# Nanobody mutations at an interface with a Deinococcus DUF1905 domain-containing protein

Target sequence: MKVRFTDGRVRVRIDDLELAALHAGTALRVQVPWEGGGWSLTLDPVLGHTVGEHGRLRVGVRDVLDTLSDPDREGVVLPGPPSVNVEKDYGPQHT

Starting nanobody (VHH): QVQLVESGGGLVQAGGSLRLSCAASGRTFGIAAMGWYRQAPGKQRELVAAINFFGIIKYGDFVKGRFTISRGNAKNTVYLQMNSLSVEDTAVYYCAASLELDTNGGELGVEDMDYWGQGTQVTVSS

In silico complex, binder last:
């Protein structure tokens, strides 16, 4: 899973195994230790909205899983704040 | 805005050593990887060494254990210890930083960097 933070936006890129895990009801989590407590980002397949506090961002993707599975779609934009782009990553692990 | 400032370049005899330093300043919150890249005249810029926020390290194939990247105690500072230098190591050495956190340790190529320093010249004489 790849995460980028810029100017009120978050971009998350997931591969096919990660997308399959979301469809199976498994949340995807990145936890980064940082001076003063760190931050985390979670893609949550059962949550229908985004919540965040104290360096924790929980992105609800329940209602967009079918869109992410569409082979003609590169990803989805979840409105903010922060705006979250969830995109597909065609990494080399699936040849 | 992120500004990257390199130091420690210069002229060195073959077989000698140099230590490069790079410090990032400005809006550094999203920095998730830093590294060193070099460009000799007429050549493409290439990876020397990079380290991500998880501590995953990559080296260019030509390094062959001669160089070591490390992070300083101050966050957003990296060092490159260069030992056993040869004339083929003569180049401009650039510090670069990426805003992308990759949990698999990929995306440390030239094309993946978001910010670049102005470079520091390393010249190895025989």
């Amino acid at each position: 899973m790849k995460v980028r933070f810029t100017d009120g936006r978050v971009r998350v890129r997931i591969d096919d195994l990660e997308l399959a895990a979301l469809h199976a009801g498994t949340a995807l989590r990145v936890q980064v230790p940082w001076e003063g407590g760190g931050w985390s980002l979670t893609l949550d397949p059962v949550l229908g909205h985004t919540v965040g506090e104290h360096g924790r961002l929980r992105v609800g993707v329940r209602d967009v899983l079918d869109t992410l599975s569409d082979p003609d779609r590169e990803g989805v934009v979840l409105p903010g704040p922060p705006s979250v782009n969830v995109e597909k990553d065609y990494g080399p692990q699936h040849t | 805005q992120v500004q990257l400032v390199e130091s420690g370049g210069g002229l060195v005899q073959a077989g000698g050593s140099l230590r490069l330093s790079c410090a990032a300043s400005g809006r550094t919150f999203g920095i998730a990887a830093m590294g060193w890249y070099r460009q000799a005249p007429g050549k493409q810029r290439e990876l020397v060494a990079a380290i991500n926020f998880f501590g995953i390290i990559k080296y260019g194939d030509f390094v062959k254990g001669r160089f070591t990247i490390s992070r300083g105690n101050a966050k957003n500072t990296v060092y490159l210890q260069m030992n056993s230098l040869s004339v083929e190591d003569t180049a401009v050495y650039y510090c670069a930083a990426s805003l992308e956190l990759d949990t698999n340790g990929g995306e440390l190529g030239v094309e993946d960097m978001d910010y670049w320093g102005q470079g520091t010249q390393v010249t190895v004489s025989s």

The site on the DUF1905 protein combined basic strand residues (K2, R4, R11, R13) with a hydrophobic patch (F5, V30, V32, W34, W39). The starting nanobody engaged it mainly through CDR3. All structures and binding effects reported here were computed, not measured. Each variant was made from, and compared with, the best design so far, called the incumbent. Numbering is sequential along each chain and follows no antibody scheme.

1. D114K, in CDR3, was predicted to be tolerated, and the starting design remained the incumbent. The aspartate had formed a salt bridge with target R4, whereas the lysine found no lasting partner and the nanobody adopted a different pose. That shift made the value of the bridge itself hard to judge.

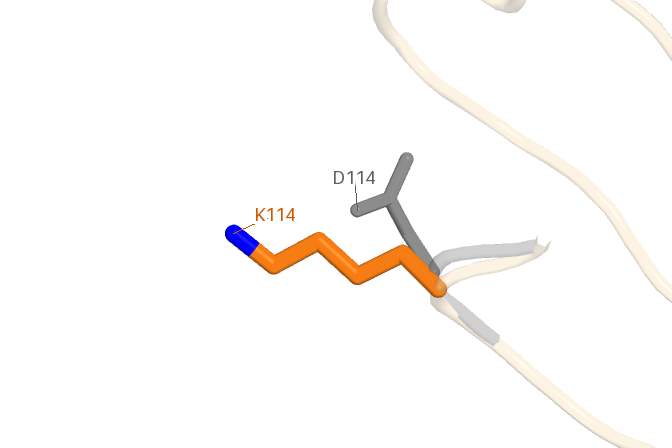
D114K, with the old binder laid onto the new pose, the old side chain gray and the new one orange; target residues, blue elsewhere, are too distant to be drawn. These views use one predicted model apiece and draw its polar contacts as dashes; the text goes by what most predictions agree on, which may be fewer bonds.

2. L99P+T103I, both in CDR3, was far inferior by the score. L99 had rested against target R4, while T103 had hydrogen-bonded to the backbone of target M1 and touched V30. The variant could not be placed reliably. Proline may have distorted the loop, and isoleucine lacks a hydroxyl, but their effects were not separated.

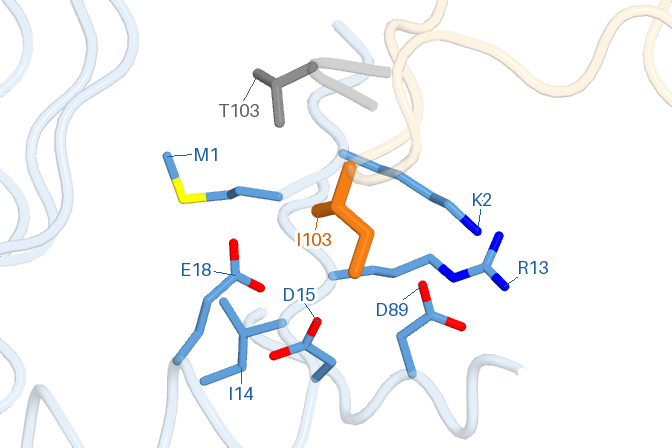
T103I, laid onto the earlier design's pose, near target M1, K2, R13 and D15.

3. The predicted effect of E107R, in CDR3, was neutral, and it was not retained. Arginine still lay against target K2 but gave up the salt bridge to it and brought a like charge near target R13. Binder E100 also lost its bridge to target R11. The contacts did not explain why this cost so little.

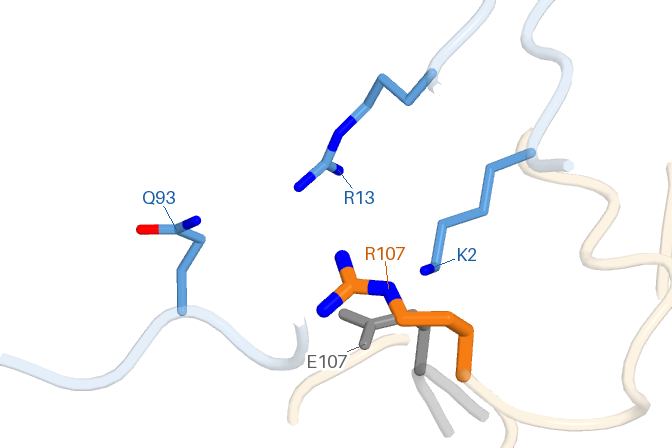
E107R with target K2, R13 and Q93.

4. F53V, in CDR2, was predicted to be advantageous and became the incumbent. Valine contacted target V32 and W34, as phenylalanine had. Elsewhere, binder F29 reached target W39 and binder E100 bridged to target R4, while framework K75 left target W34. The smaller side chain may have let the neighbouring loops settle better.

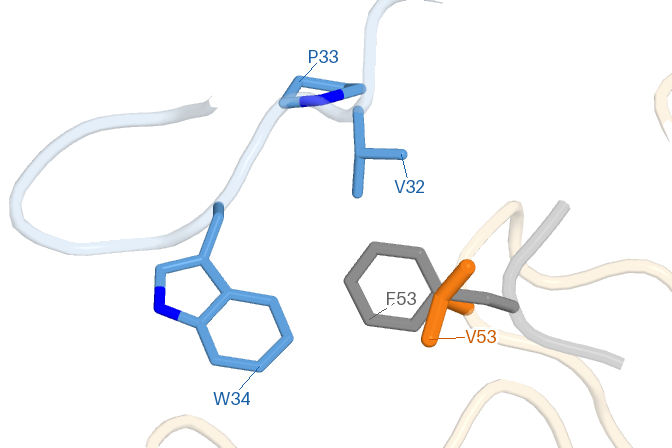
F53V with target V32, P33 and W34.

5. F29R+D102E, in CDR1 and CDR3 respectively, was expected to be a much weaker binder. F29 had nestled against target F5 and W39, and D102 against target K2, but no dependable pose remained. A charge in the aromatic patch was a plausible cause, although the longer acid may also have contributed.

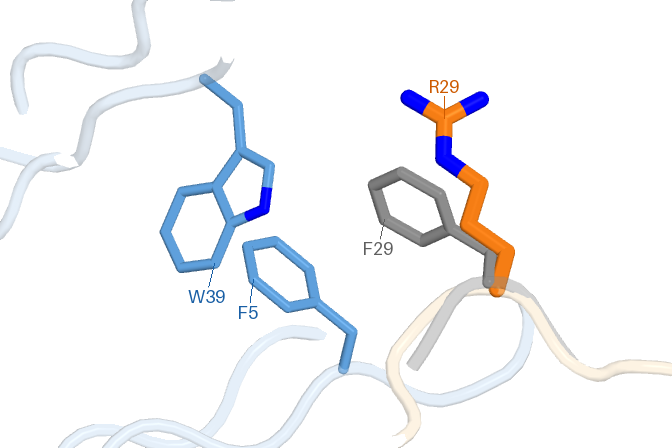
F29R, laid onto the earlier design's pose, with target F5 and W39.

6. E107S was superior by the score and was carried forward. In the incumbent, this CDR3 glutamate no longer held a steady contact, and serine only grazed target K2. Binder F29 meanwhile lost its contact with target W39. These changes offered no clear reason for the gain.

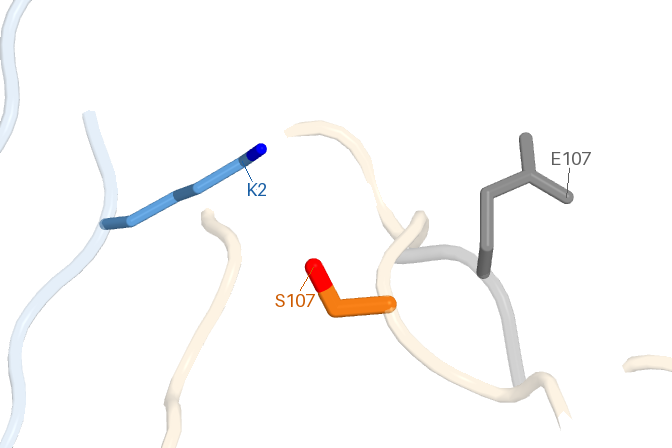
E107S with target K2.

7. The CDR3 pair N104K+S107L had a positive predicted effect and gave the next incumbent. Where asparagine had only brushed target M1, lysine formed a salt bridge with target D15, and leucine made fuller contact with target K2 than serine had. Binder F29 regained target W39, and binder E100 its bridge to target R11. Either mutation, or both, could have been responsible.

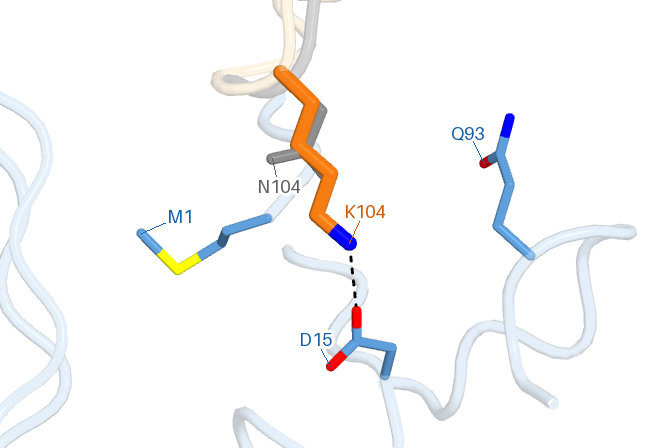
N104K with target M1, D15 and Q93.

8. With F54L, in CDR2, the nanobody was expected to be a stronger binder, and the mutation was kept. Both side chains lay against target V30 and V32. Since the partners were unchanged, a better fit of the smaller aliphatic residue against these valines could only be inferred.

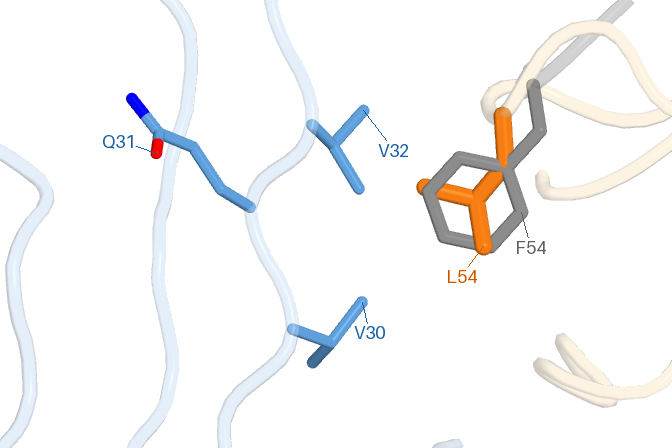
F54L with target V30, Q31 and V32.

9. F29S, in CDR1, was predicted to be damaging. The phenyl ring had contacted target F5, W34 and W39, whereas serine scarcely reached W34. A small polar residue presumably left this aromatic surface uncovered.

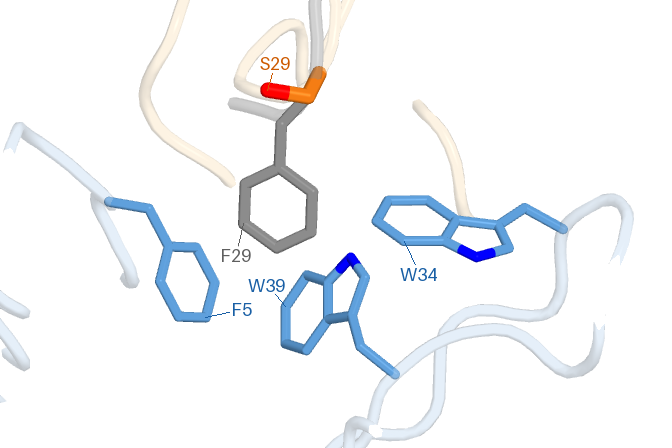
F29S with target F5, W34 and W39.

10. F29L+L101I, in CDR1 and CDR3, was inferior by the score. Leucine at 29 held none of the ring's aromatic contacts. Isoleucine at 101 preserved the backbone hydrogen bond with target V3 but leaned on V3 in place of target W39, and binder L99 gained contact with target R4. Both mutations withdrew packing from W39, so either could have contributed.

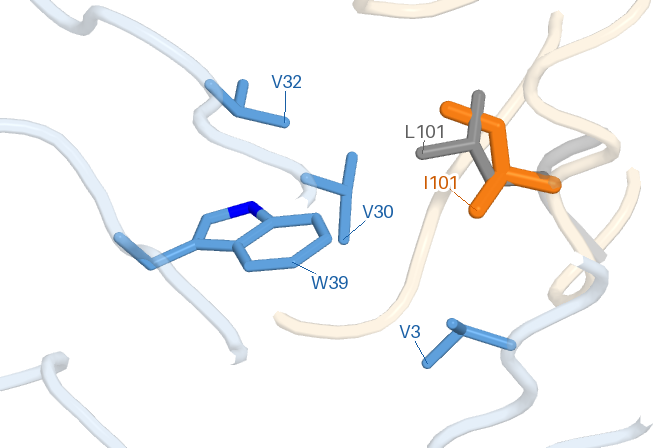
L101I with target V3, V30, V32 and W39.

11. For E100H+D114Y, both in CDR3, the predicted effect was strongly negative. E100 had formed salt bridges with target R4, R11 and R13, and D114 with R4. Without the two acids, no trustworthy pose emerged, suggesting that the basic strands needed some opposing charge.

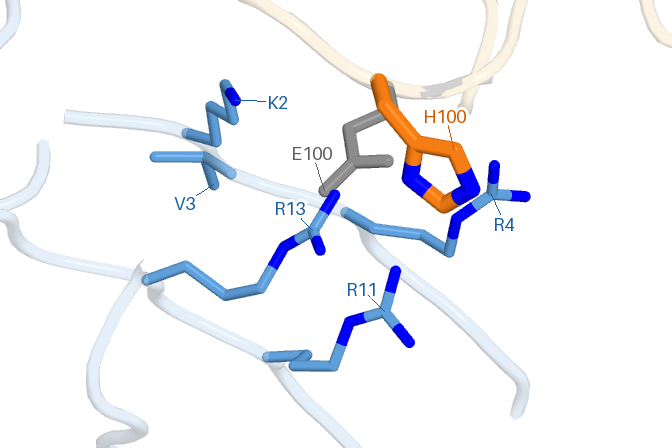
E100H, laid onto the earlier design's pose, with target K2, R4, R11 and R13.

12. L101I alone was expected to give a weaker binder. This CDR3 residue again kept its backbone bond to target V3 while its side chain left target W39 for V3. Binder F29 also lost W39, and binder L99 met target R4. Branching nearer the backbone probably kept isoleucine from reaching the tryptophan.

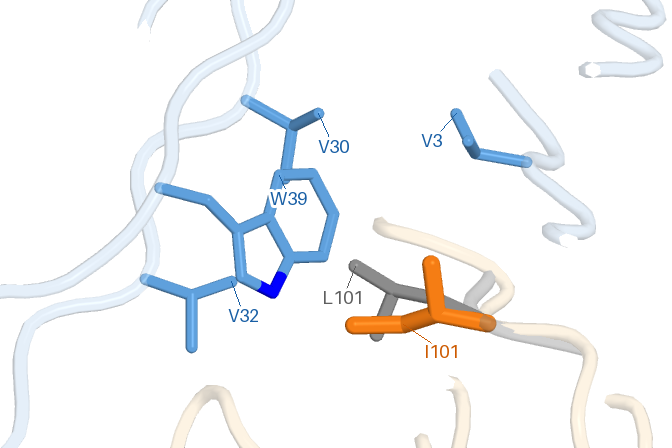
L101I beside target V3, V30, V32 and W39.

13. L107V, in CDR3, was about level by the score, and the incumbent stood. Valine only skimmed target K2, against which leucine had packed. Binder E100 lost its bridges to target R4 and R13, while binder L99 gained contact with R4. Neither close packing at 107 nor the full set of bridges appeared essential.

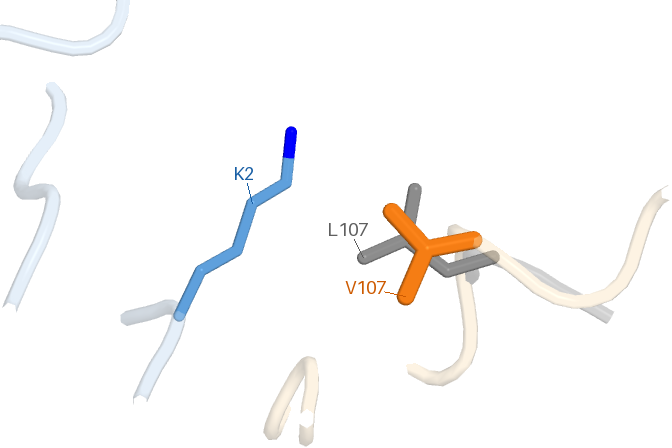
L107V with target K2.

14. D114S, in CDR3, was predicted to be tolerated but was not carried forward. Serine made no persistent contact, and target R4 lost its salt bridges to both binder D114 and E100. Together with D114K, this suggested that the acid at 114 contributed little.

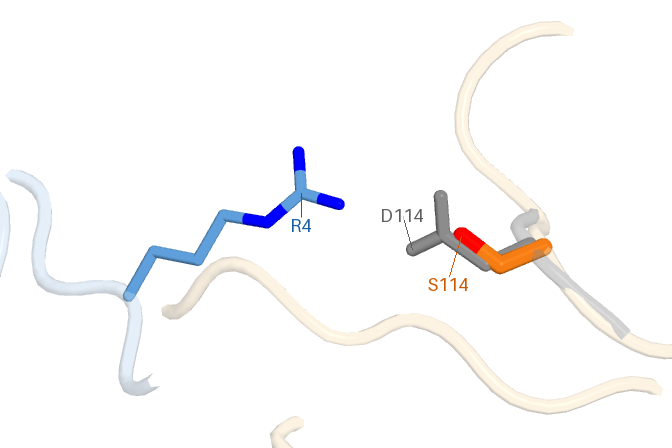
D114S with target R4.

15. E100Y, in CDR3, was predicted to be severely damaging. Tyrosine lay across target K2, V3, R4 and R13 but could not replace the glutamate's salt bridges to R4, R11 and R13. Although individual bridges had seemed dispensable, exchanging the charge for a bulky ring apparently went too far.

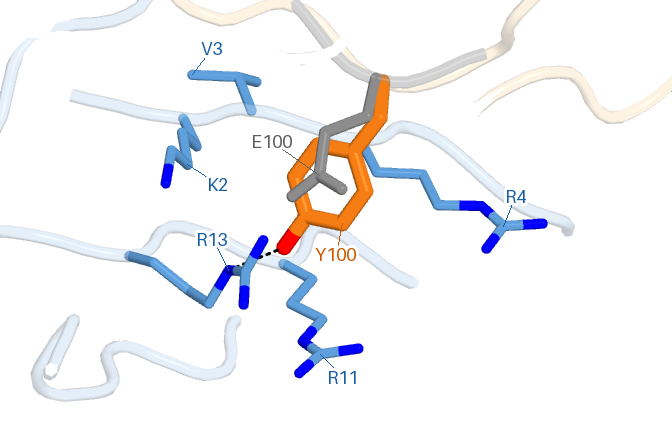
E100Y with target K2, V3, R4, R11 and R13.

16. The predicted effect of V53I+L101I, in CDR2 and CDR3, was negative. Residue 53 still touched target V32, while residue 101 again traded target W39 for V3. Binder F29 lost W39 and binder T103 its packing against target M1, although binder L99 gained target R4. The result resembled L101I alone, leaving the effect of V53I unresolved.

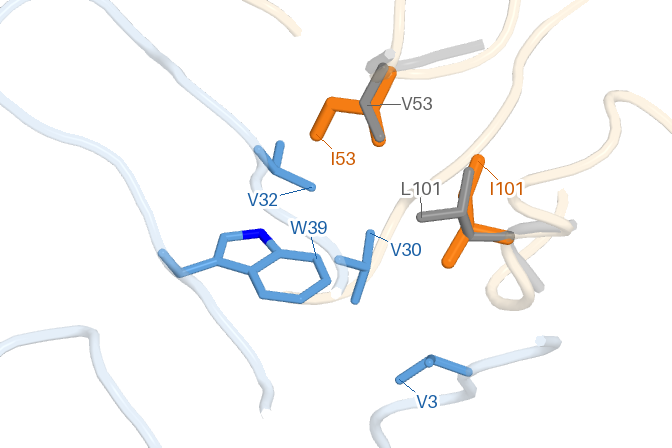
V53I+L101I with target V3, V30, V32 and W39.

17. By the score, L101K in CDR3 was far inferior. Leucine had combined a backbone hydrogen bond to target V3 with packing against target W39, whereas the lysine variant could not be positioned with confidence. Burying a charge among these hydrophobic residues was probably too costly.

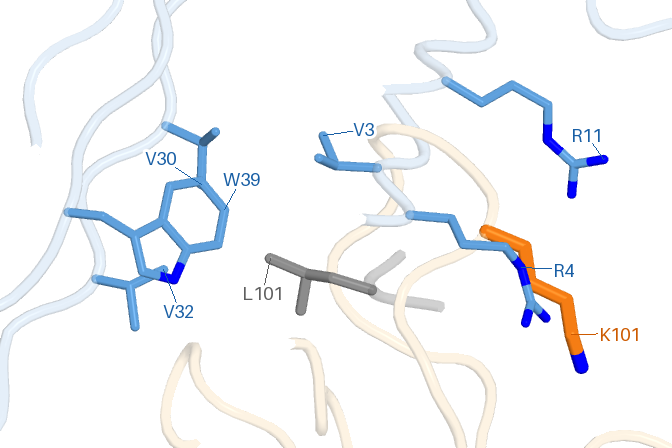
L101K, laid onto the earlier design's pose, with target V3, V30, V32 and W39.

The best design overall was variant 8, which carried F53V+F54L+N104K+E107L relative to the start. It was far superior to the start by the score, and its interface was predicted with confidence.

Final sequence: QVQLVESGGGLVQAGGSLRLSCAASGRTFGIAAMGWYRQAPGKQRELVAAINVLGIIKYGDFVKGRFTISRGNAKNTVYLQMNSLSVEDTAVYYCAASLELDTKGGLLGVEDMDYWGQGTQVTVSS

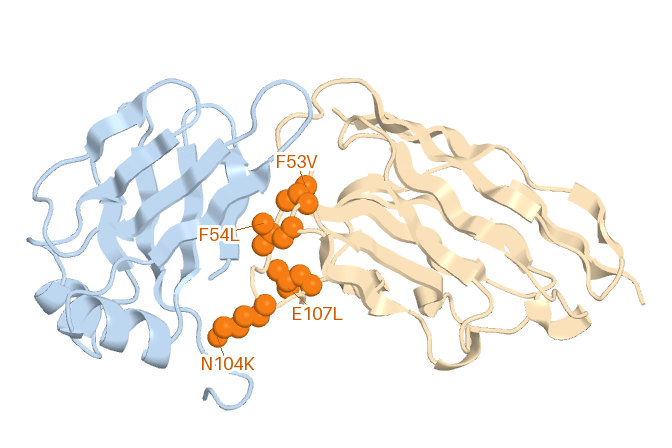
The whole final complex, with the target pale blue, the binder pale orange and the side chains that differ from the start as orange spheres.

The predictions favoured a binder whose CDR3 paired with the backbone of target M1 and V3 through T103 and L101, and presented an acid, E100, to target R4, R11 and R13. The target's aromatic patch was best served by leucine at binder position 101 and phenylalanine at 29. Near target V30 and V32, valine at 53 and leucine at 54 were preferred to phenylalanines. Binder K104, opposite target D15, and L107 were favoured as a pair, although position 107, like 114, accepted several side chains. Binder R27 also bridged to target D7, but its importance was untested. The changes the predictions disfavoured were replacing E100 with an aromatic residue, putting isoleucine or lysine at 101, giving up the ring at 29, and combining L99P with T103I.